# Fitting a nanobody to a bacterial low-complexity protein

An isoleucine near the end of the target chain stands out at this site: in the starting model, two nanobody loops gather around its side chain, and one also hydrogen-bonds to its backbone. The target is a low-complexity protein from Gammaproteobacteria, possibly a single domain of it. All structures and binding changes described here come from computation, with no laboratory measurement.

Target sequence: MISVHDRKGLCTLLTLEVNTLQGADLRDRNLENANLVQFDLRDVDFRGANLIGADLRLSNLSGADLRGADISAADFAGANLEGAKTDGPLIPIMSII

Starting nanobody: QVQLVESGGGSVQAGGSLRLSCAASGRGSSSYAMAWFRQAPGKERENVAVINSGGDRTYYAESVKGRFTISRDNAKNTVYLQMNSLKPEDTAVYYCAAGEILGSGDNPYLLVYYWGQGTQVTVSS

Modelled complex:
Amino acid sequence: MISVHDRKGLCTLLTLEVNTLQGADLRDRNLENANLVQFDLRDVDFRGANLIGADLRLSNLSGADLRGADISAADFAGANLEGAKTDGPLIPIMSII
Amino acid sequence: QVQLVESGGGSVQAGGSLRLSCAASGRGSSSYAMAWFRQAPGKERENVAVINSGGDRTYYAESVKGRFTISRDNAKNTVYLQMNSLKPEDTAVYYCAAGEILGSGDNPYLLVYYWGQGTQVTVSS
Repeated sequence: MISVHDRKGLCTLLTLEVNTLQGADLRDRNLENANLVQFDLRDVDFRGANLIGADLRLSNLSGADLRGADISAADFAGANLEGAKTDGPLIPIMSII
Repeated sequence: QVQLVESGGGSVQAGGSLRLSCAASGRGSSSYAMAWFRQAPGKERENVAVINSGGDRTYYAESVKGRFTISRDNAKNTVYLQMNSLKPEDTAVYYCAAGEILGSGDNPYLLVYYWGQGTQVTVSS
């Protein structure tokens, strides 16, 4: 069983009877302000999900489908986005030297 | 819905300088990361520079590092590209873009939401 809480720990946003979220169907879920820090989210289907203000720091989003998701104000610091699907172009950018 | 209008393109001799401007308008336009891209004839569009919404972090393509500077004035909702020491290979259509920077450390990405119409830069030898 995996539960996702808001980033203040006050509410449970979802609970799934699974051992991993990898490949999970989270389409159209309300995950506003979710605490997803360090979560394994590989290949998760987030299409249409509300991820406004979600804390995705250090998460593994490799191959995740973010098309139609609202990621406004979400924190992706340290997240892995290799192969993620997005509505617009997702372009690797070079680090500051 | 954000609108981006580029200006400042033109023709210049090699070694010269140009300054591009991109005025952003629309709801939430000041909250986006801003970027410059360019596309030379027969080539794919490539990122040139990116600046975060706060203006305190910048990213550059290796080919322009040390010659180009991206900056923004959030009071005017405008992003700039100062291009110095121009070379013929800098000839391209330059596009302003608005989006969000996703990830950090070794693997940051720009997710592009909006594009400008482009402005031509021509550098003659």

Residues are numbered sequentially along each chain, without an antibody numbering scheme. The isoleucine is target Ile93, met by the binder's second and third complementarity-determining loops, CDR2 and CDR3. CDR3 also makes backbone hydrogen bonds with target Phe76, Pro89 and Ile91. Each variant is built from and compared with the baseline, the best design so far.

## 1. Positions 100 and 109

With glutamate 100 and tyrosine 109 both mutated to phenylalanine, the nanobody is expected to be a weaker binder. In the baseline, Glu100 grazes target Ile71 and Ser72, while Tyr109 rests against target Leu81, Leu90, Ile91 and Pro92. Phenylalanine looks reasonable for that greasy patch, but the variant has no reliable modelled placement, so contacts cannot explain the loss.

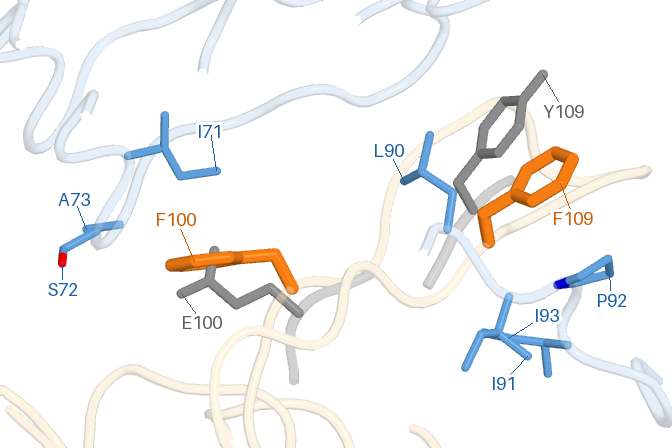
Tyrosine 109 and glutamate 100 to phenylalanine near target Ile71 and Ile91, with old side chains gray, new ones orange and target residues blue. These views use one predicted model apiece and draw its polar contacts as dashes; the text follows the consensus of the predictions, so the two can differ.

## 2. Positions 108, 109 and 113

Proline 108 to glycine, tyrosine 109 to asparagine and tyrosine 113 to isoleucine are expected to give a much weaker binder. Baseline Pro108 touches target Ile93 and bonds to its backbone, whereas Tyr113 only brushes target Ile71. The new arrangement is uncertain, but glycine may loosen the loop just as asparagine removes the ring covering the hydrophobic patch.

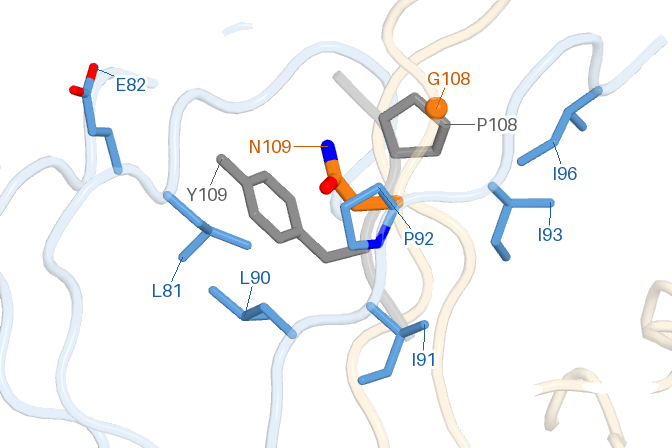
Tyrosine 109 to asparagine and proline 108 to glycine, beside target Leu81 and Leu90 through Ile93.

## 3. Positions 50 and 103

Mutating valine 50 to phenylalanine and glycine 103 to isoleucine yields a far weaker predicted binder. Binder Val50 normally sits against target Ile93, and Gly103 pairs its backbone with target Phe76. Added bulk could crowd either spot, although no dependable complex emerges to show which.

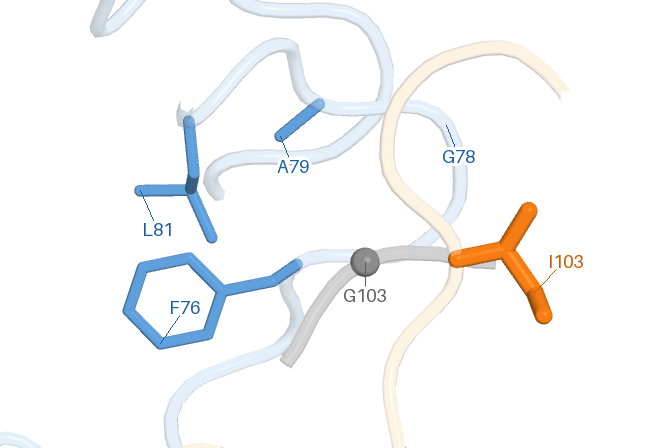
Glycine 103 to isoleucine, with target Phe76, Gly78, Ala79 and Leu81.

## 4. Positions 103 and 108

This variant combines glycine 103 to methionine with proline 108 to tryptophan and is expected to be a much weaker binder. The original residues make backbone hydrogen bonds to target Phe76 and Ile93, respectively. Such bonds require a close approach that large side chains might obstruct, but the new contacts are unresolved.

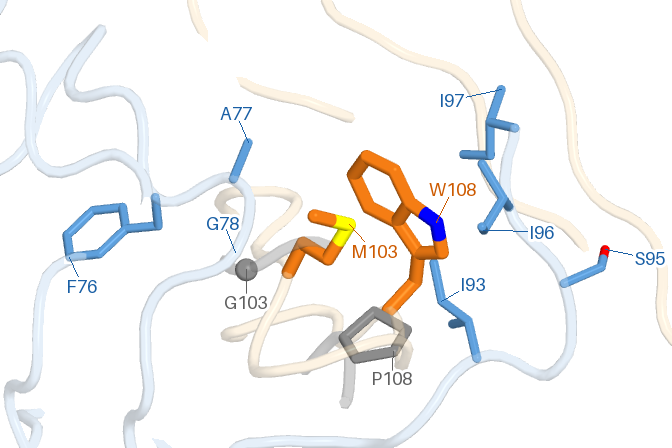
Proline 108 to tryptophan and glycine 103 to methionine, near target Phe76 and Ile93.

## 5. Positions 100 and 112

A far weaker binder is expected from glutamate 100 to phenylalanine plus valine 112 to asparagine. Baseline Val112 bonds to the backbone of target Pro89, and the variant cannot be placed with confidence. Valine favors an extended backbone more than asparagine does, so that pairing may suffer, though the binder's Phe100 could also contribute.

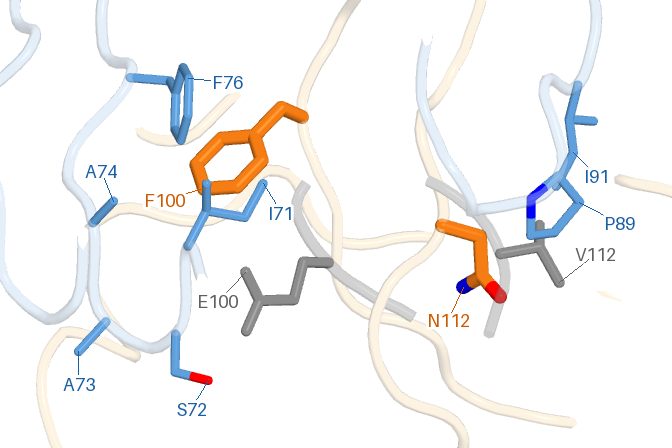
Valine 112 to asparagine and glutamate 100 to phenylalanine, with target Ile71, Ser72 and Pro89.

## 6. Positions 102 and 109

Leucine 102 to aspartate and tyrosine 109 to serine make the predicted binder much weaker. In the baseline, Leu102 nestles among target Ile71, Phe76 and Leu81, next to the patch under binder Tyr109. No trustworthy geometry results, but burying a charge while removing an aromatic cover is plausibly costly on such a nonpolar surface.

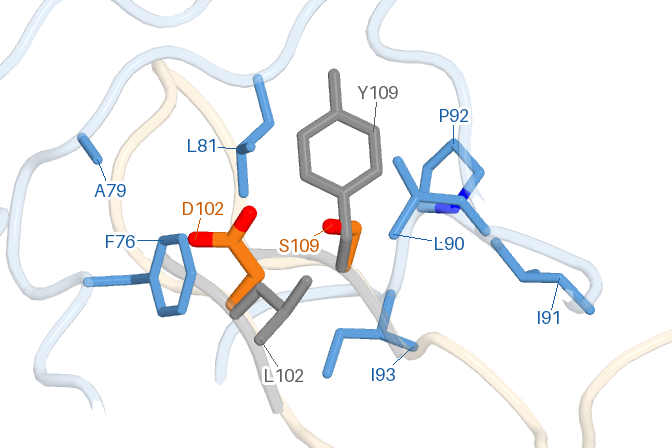
Tyrosine 109 to serine and leucine 102 to aspartate, laid onto the earlier design's pose near target Phe76, Leu81 and Leu90.

## 7. Positions 102 and 111

After leucine 102 to methionine and leucine 111 to proline, the design is expected to be a far weaker binder. Baseline Leu111 lies against target Thr86, Gly88 and Leu90, and both its neighbors bond to the target backbone. Proline could distort this stretch, but without a credible model of the complex, the milder methionine mutation cannot be cleared.

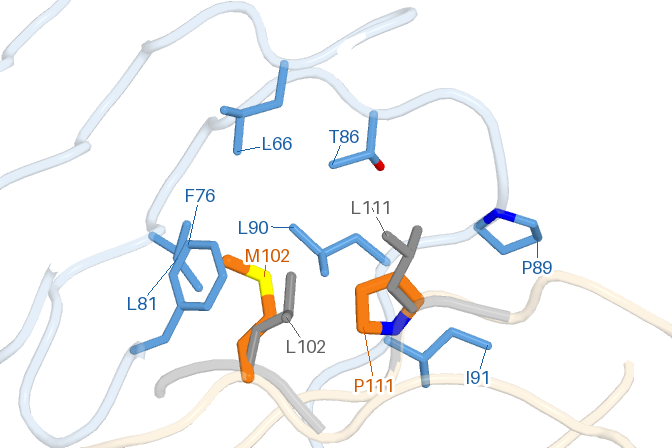
Leucine 102 to methionine and leucine 111 to proline, overlaid on the earlier design's pose with target Phe76, Thr86 and Leu90.

## 8. Positions 103 and 109

Pairing glycine 103 to valine with tyrosine 109 to isoleucine gives a weaker expected binder, whose position on the target is unclear. Both new side chains branch close to the backbone. Valine may hinder the bond to target Phe76, and isoleucine may cover the patch around target Leu90 less fully than a ring.

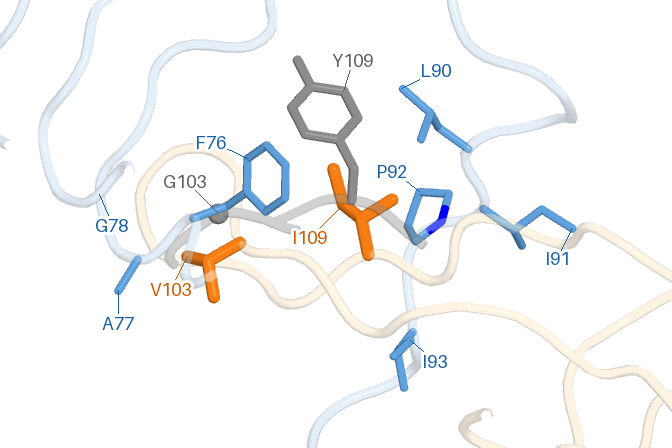
Tyrosine 109 to isoleucine and glycine 103 to valine, near target Phe76 and Leu90 through Ile93.

## 9. Positions 101 and 103

Isoleucine 101 to phenylalanine, together with glycine 103 to glutamine, is expected to produce a much weaker binder. Baseline Ile101 touches target Ile93, while the variant's contacts remain undetermined. Every replacement of binder Gly103 so far accompanies a loss, suggesting little room beside target Phe76, though none is tested alone.

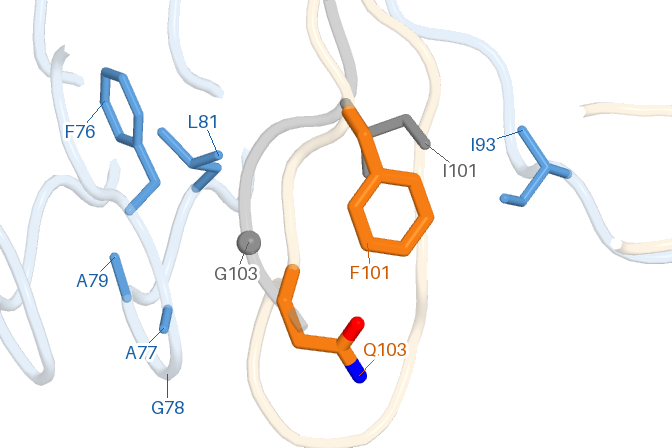
Glycine 103 to glutamine and isoleucine 101 to phenylalanine, with target Phe76 and Ile93.

## 10. Positions 100 and 109

With glutamate 100 to arginine and tyrosine 109 to tryptophan, the nanobody is expected to be a stronger binder. Where glutamate scarcely reached the target, Arg100 hydrogen-bonds to the backbone of target Ile71 and Ala74. Trp109 keeps the tyrosine's partners and adds target Glu82, and binder Leu110 gains contact with target Ile93.

Arginine can donate hydrogen bonds to backbone carbonyls, which glutamate cannot, and tryptophan offers a broader ring. Either or both could explain the gain, and both enter the baseline.

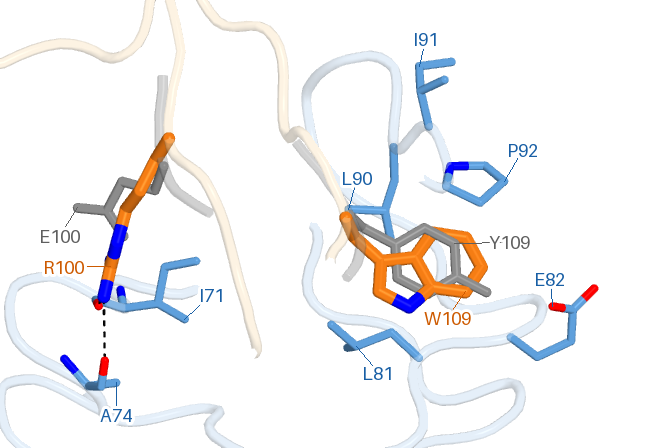
Tyrosine 109 to tryptophan and glutamate 100 to arginine, with target Ile71, Ala74, Leu81, Glu82 and Leu90.

## 11. Positions 53 and 109

Serine 53 to phenylalanine and tryptophan 109 to lysine leave a far weaker predicted binder. Baseline Ser53 has no lasting target contact, so suspicion falls mainly on exchanging a broad ring for a charged chain over target Leu81 and Leu90. This remains an inference, since the mutations come together and the bound arrangement is uncertain.

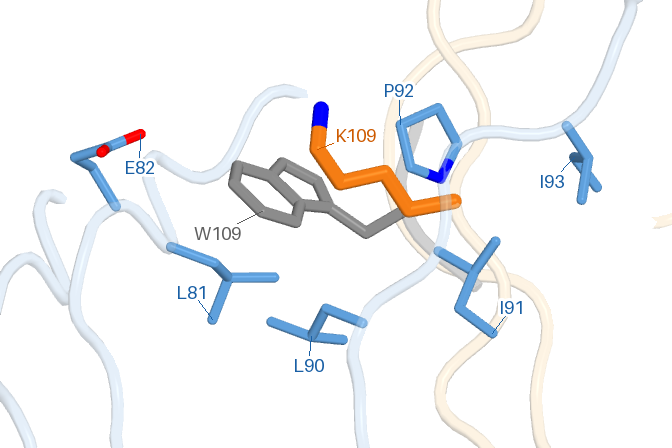
Tryptophan 109 to lysine, beside target Leu81, Glu82 and Leu90 through Ile93.

## 12. Positions 104 and 108

The variant carrying serine 104 to arginine and proline 108 to lysine is expected to be a weaker binder. Arg104 settles against target Ala77 and Gly78, which serine only skimmed. Lys108 retains the packing and backbone bond at target Ile93 and adds target Met94. These richer contacts do not explain the decline, though two more positive, flexible side chains in one loop may carry a cost.

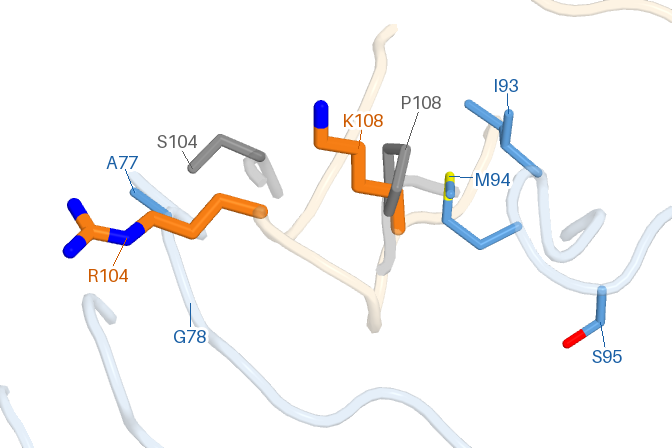
Proline 108 to lysine and serine 104 to arginine, with target Ala77, Gly78, Ile93 and Met94.

## 13. Positions 52, 59 and 108

Asparagine 52 to aspartate, tyrosine 59 to glutamate and proline 108 to alanine are expected to give a stronger binder. Binder position 52 has no stable contact before or after, and position 59 trades target Ile93 and Ser95 for Ile97. Ala108 preserves proline's packing and backbone bond at target Ile93, while binder Leu110 loses its contact there.

Proline's ring therefore seems dispensable, but the contacts offer no clear reason for the gain. All three mutations carry forward.

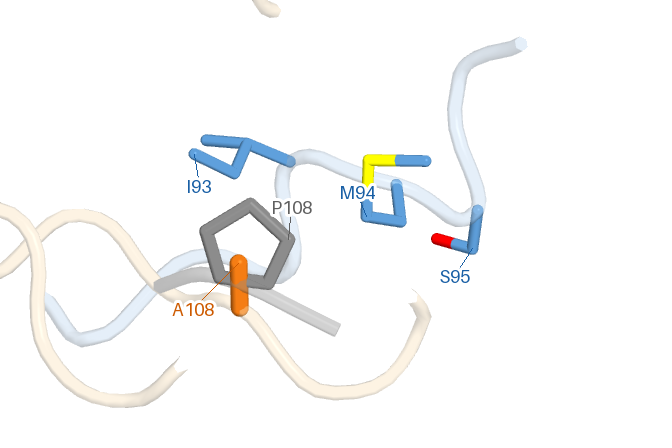
Proline 108 to alanine, beside target Ile93, Met94 and Ser95.

## 14. Positions 33 and 106

Mutating alanine 33 to glycine and aspartate 106 to tyrosine yields a stronger expected binder. Position 33, in the binder's CDR1, makes no steady contact either way. Tyr106 lies against target Met94, which aspartate hardly reached. Elsewhere, binder Asn47 meets target Ile91, and binder Glu59 gains packing on target Ile93 as Ala108 loses it.

Aromatic rings suit methionine's polarizable side chain, making tyrosine a plausible contributor, although an indirect effect of glycine is possible. Both join the baseline.

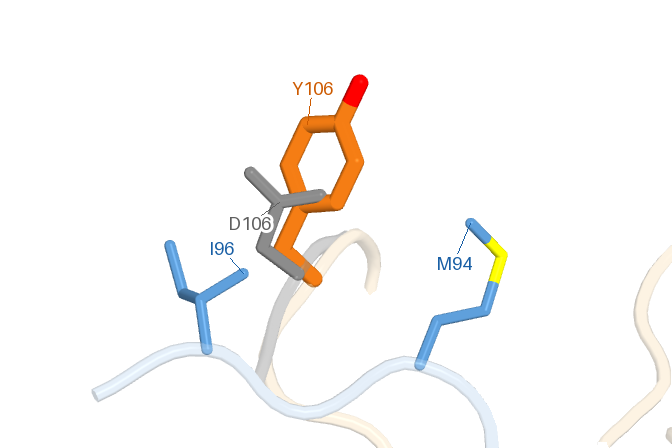
Aspartate 106 to tyrosine, with target Met94 and Ile96.

## 15. Positions 102, 103 and 107

Leucine 102 to tyrosine, glycine 103 to isoleucine and asparagine 107 to phenylalanine make a much weaker predicted binder. Baseline Leu102 touches target Phe76 and Leu81, Gly103 bonds to that Phe76, and Asn107 grazes target Gly78, Ala79 and Met94. Enlarging all three may overfill the space, though the variant is too poorly placed to confirm it.

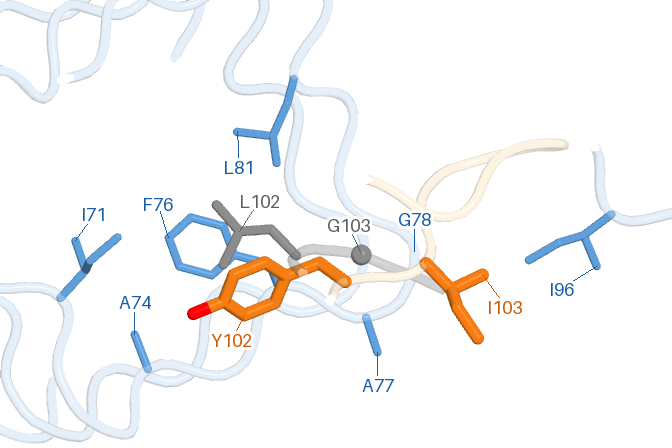
Leucine 102 to tyrosine and glycine 103 to isoleucine, near target Ile71, Phe76 and Leu81.

## 16. Positions 52 and 56

With aspartate 52 to asparagine and aspartate 56 to glycine, the design is expected to be about as strong a binder as before. Either residue at binder position 52 merely brushes target Ile93, and position 56 makes no persistent contact. These charges appear to matter little, and the baseline stays unchanged.

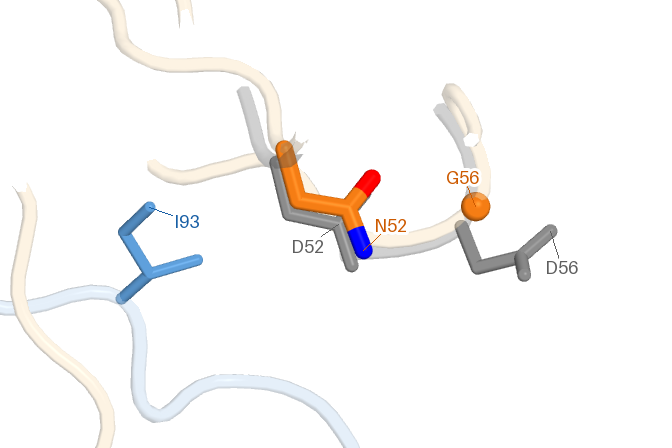
Aspartate 52 to asparagine and aspartate 56 to glycine, with target Ile93.

## 17. Positions 57, 100 and 102

Combining arginine 57 to threonine, arginine 100 to glutamine and leucine 102 to aspartate is expected to give a far weaker binder. Baseline Arg57 leans on target Met94, and Arg100 bonds to target Ile71 and Ala74. Shorter replacements may fail to reach, while Asp102 again offers a charge to target Phe76 and Leu81. No reliable structure separates these possibilities.

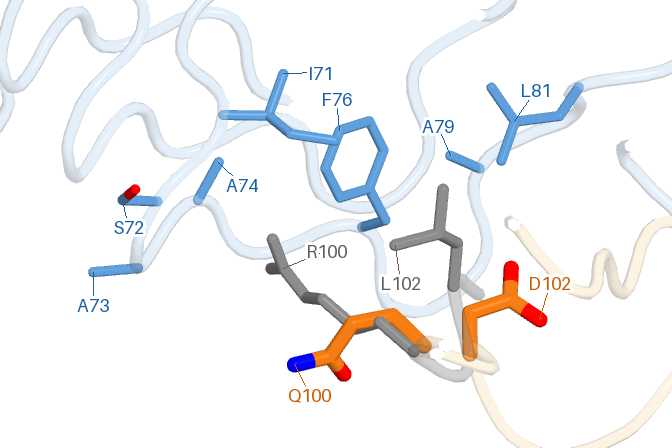
Leucine 102 to aspartate and arginine 100 to glutamine, laid onto the earlier design's pose with target Ile71, Ala74, Phe76 and Leu81.

## 18. Positions 59 and 109

Glutamate 59 to tyrosine and tryptophan 109 to tyrosine restore two starting residues, and the result is expected to be a weaker binder. Binder position 59 touches target Ile93 either way. Tyr109 gains a hydrogen bond to the backbone of target Glu82 but gives up tryptophan's packing on target Asn80 and Glu82, and binder Arg57 loses target Met94. Broad coverage may be worth more than the new bond, although position 59 could share responsibility.

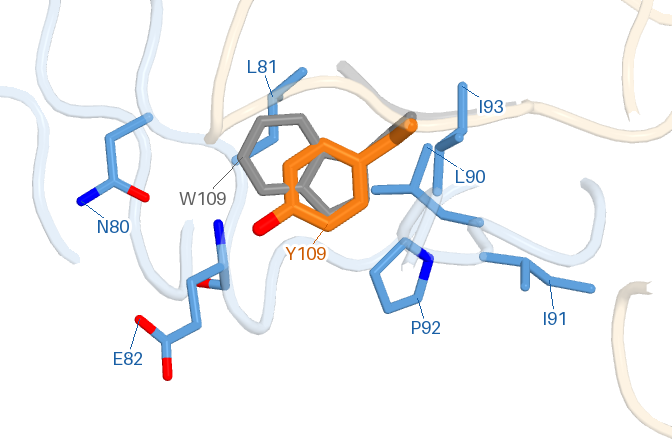
Tryptophan 109 to tyrosine, with target Asn80 through Glu82 and Leu90 through Ile93.

## The final design

The best design is variant 14, which also carries the mutations of variants 10 and 13. It differs from the start at Gly33, Asp52, Glu59, Arg100, Tyr106, Ala108 and Trp109. It is expected to be a much stronger binder than the starting nanobody, with moderate confidence in its modelled interface.

Final sequence: QVQLVESGGGSVQAGGSLRLSCAASGRGSSSYGMAWFRQAPGKERENVAVIDSGGDRTEYAESVKGRFTISRDNAKNTVYLQMNSLKPEDTAVYYCAAGRILGSGYNAWLLVYYWGQGTQVTVSS

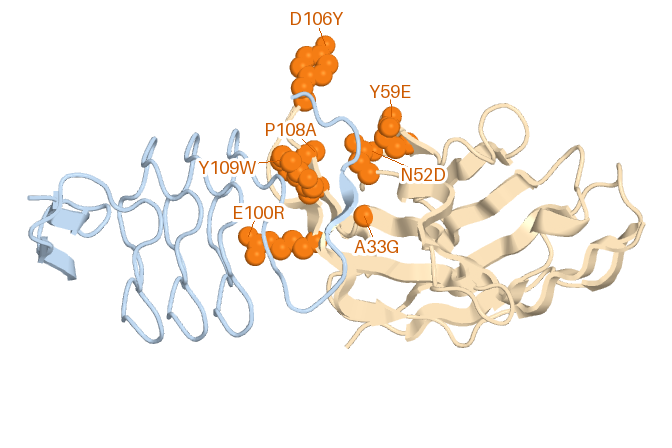
The whole final complex, with the target pale blue, the binder pale orange and side chains that differ from the start as orange spheres.

## What this target wants

The predictions favor a CDR3 that pairs with the target's backbone and covers the hydrophobic surface alongside. Binder positions 108, 110 and 112 bond to target Ile93, Ile91 and Pro89, respectively, with alanine sufficient at 108 and leucine and valine retained at 110 and 112. Binder Gly103 holds the backbone of target Phe76.

The favored binder side chains are a broad aromatic at 109, preferably tryptophan, leucines at 102 and 111, a long hydrogen-bond donor such as arginine at 100, and tyrosine at 106 against target Met94. Binder Val50, Arg57 and Glu59 support the contact at target Ile93 and Met94, while framework Phe37, Asn47 and Trp115 gather around target Pro89 and Ile91.

Because every variant changes several residues, these preferences are inferred. The predictions argue against bulk at binder position 103, aspartate at 102, small or charged residues at 109, and mutations likely to disturb the backbone from 108 to 112.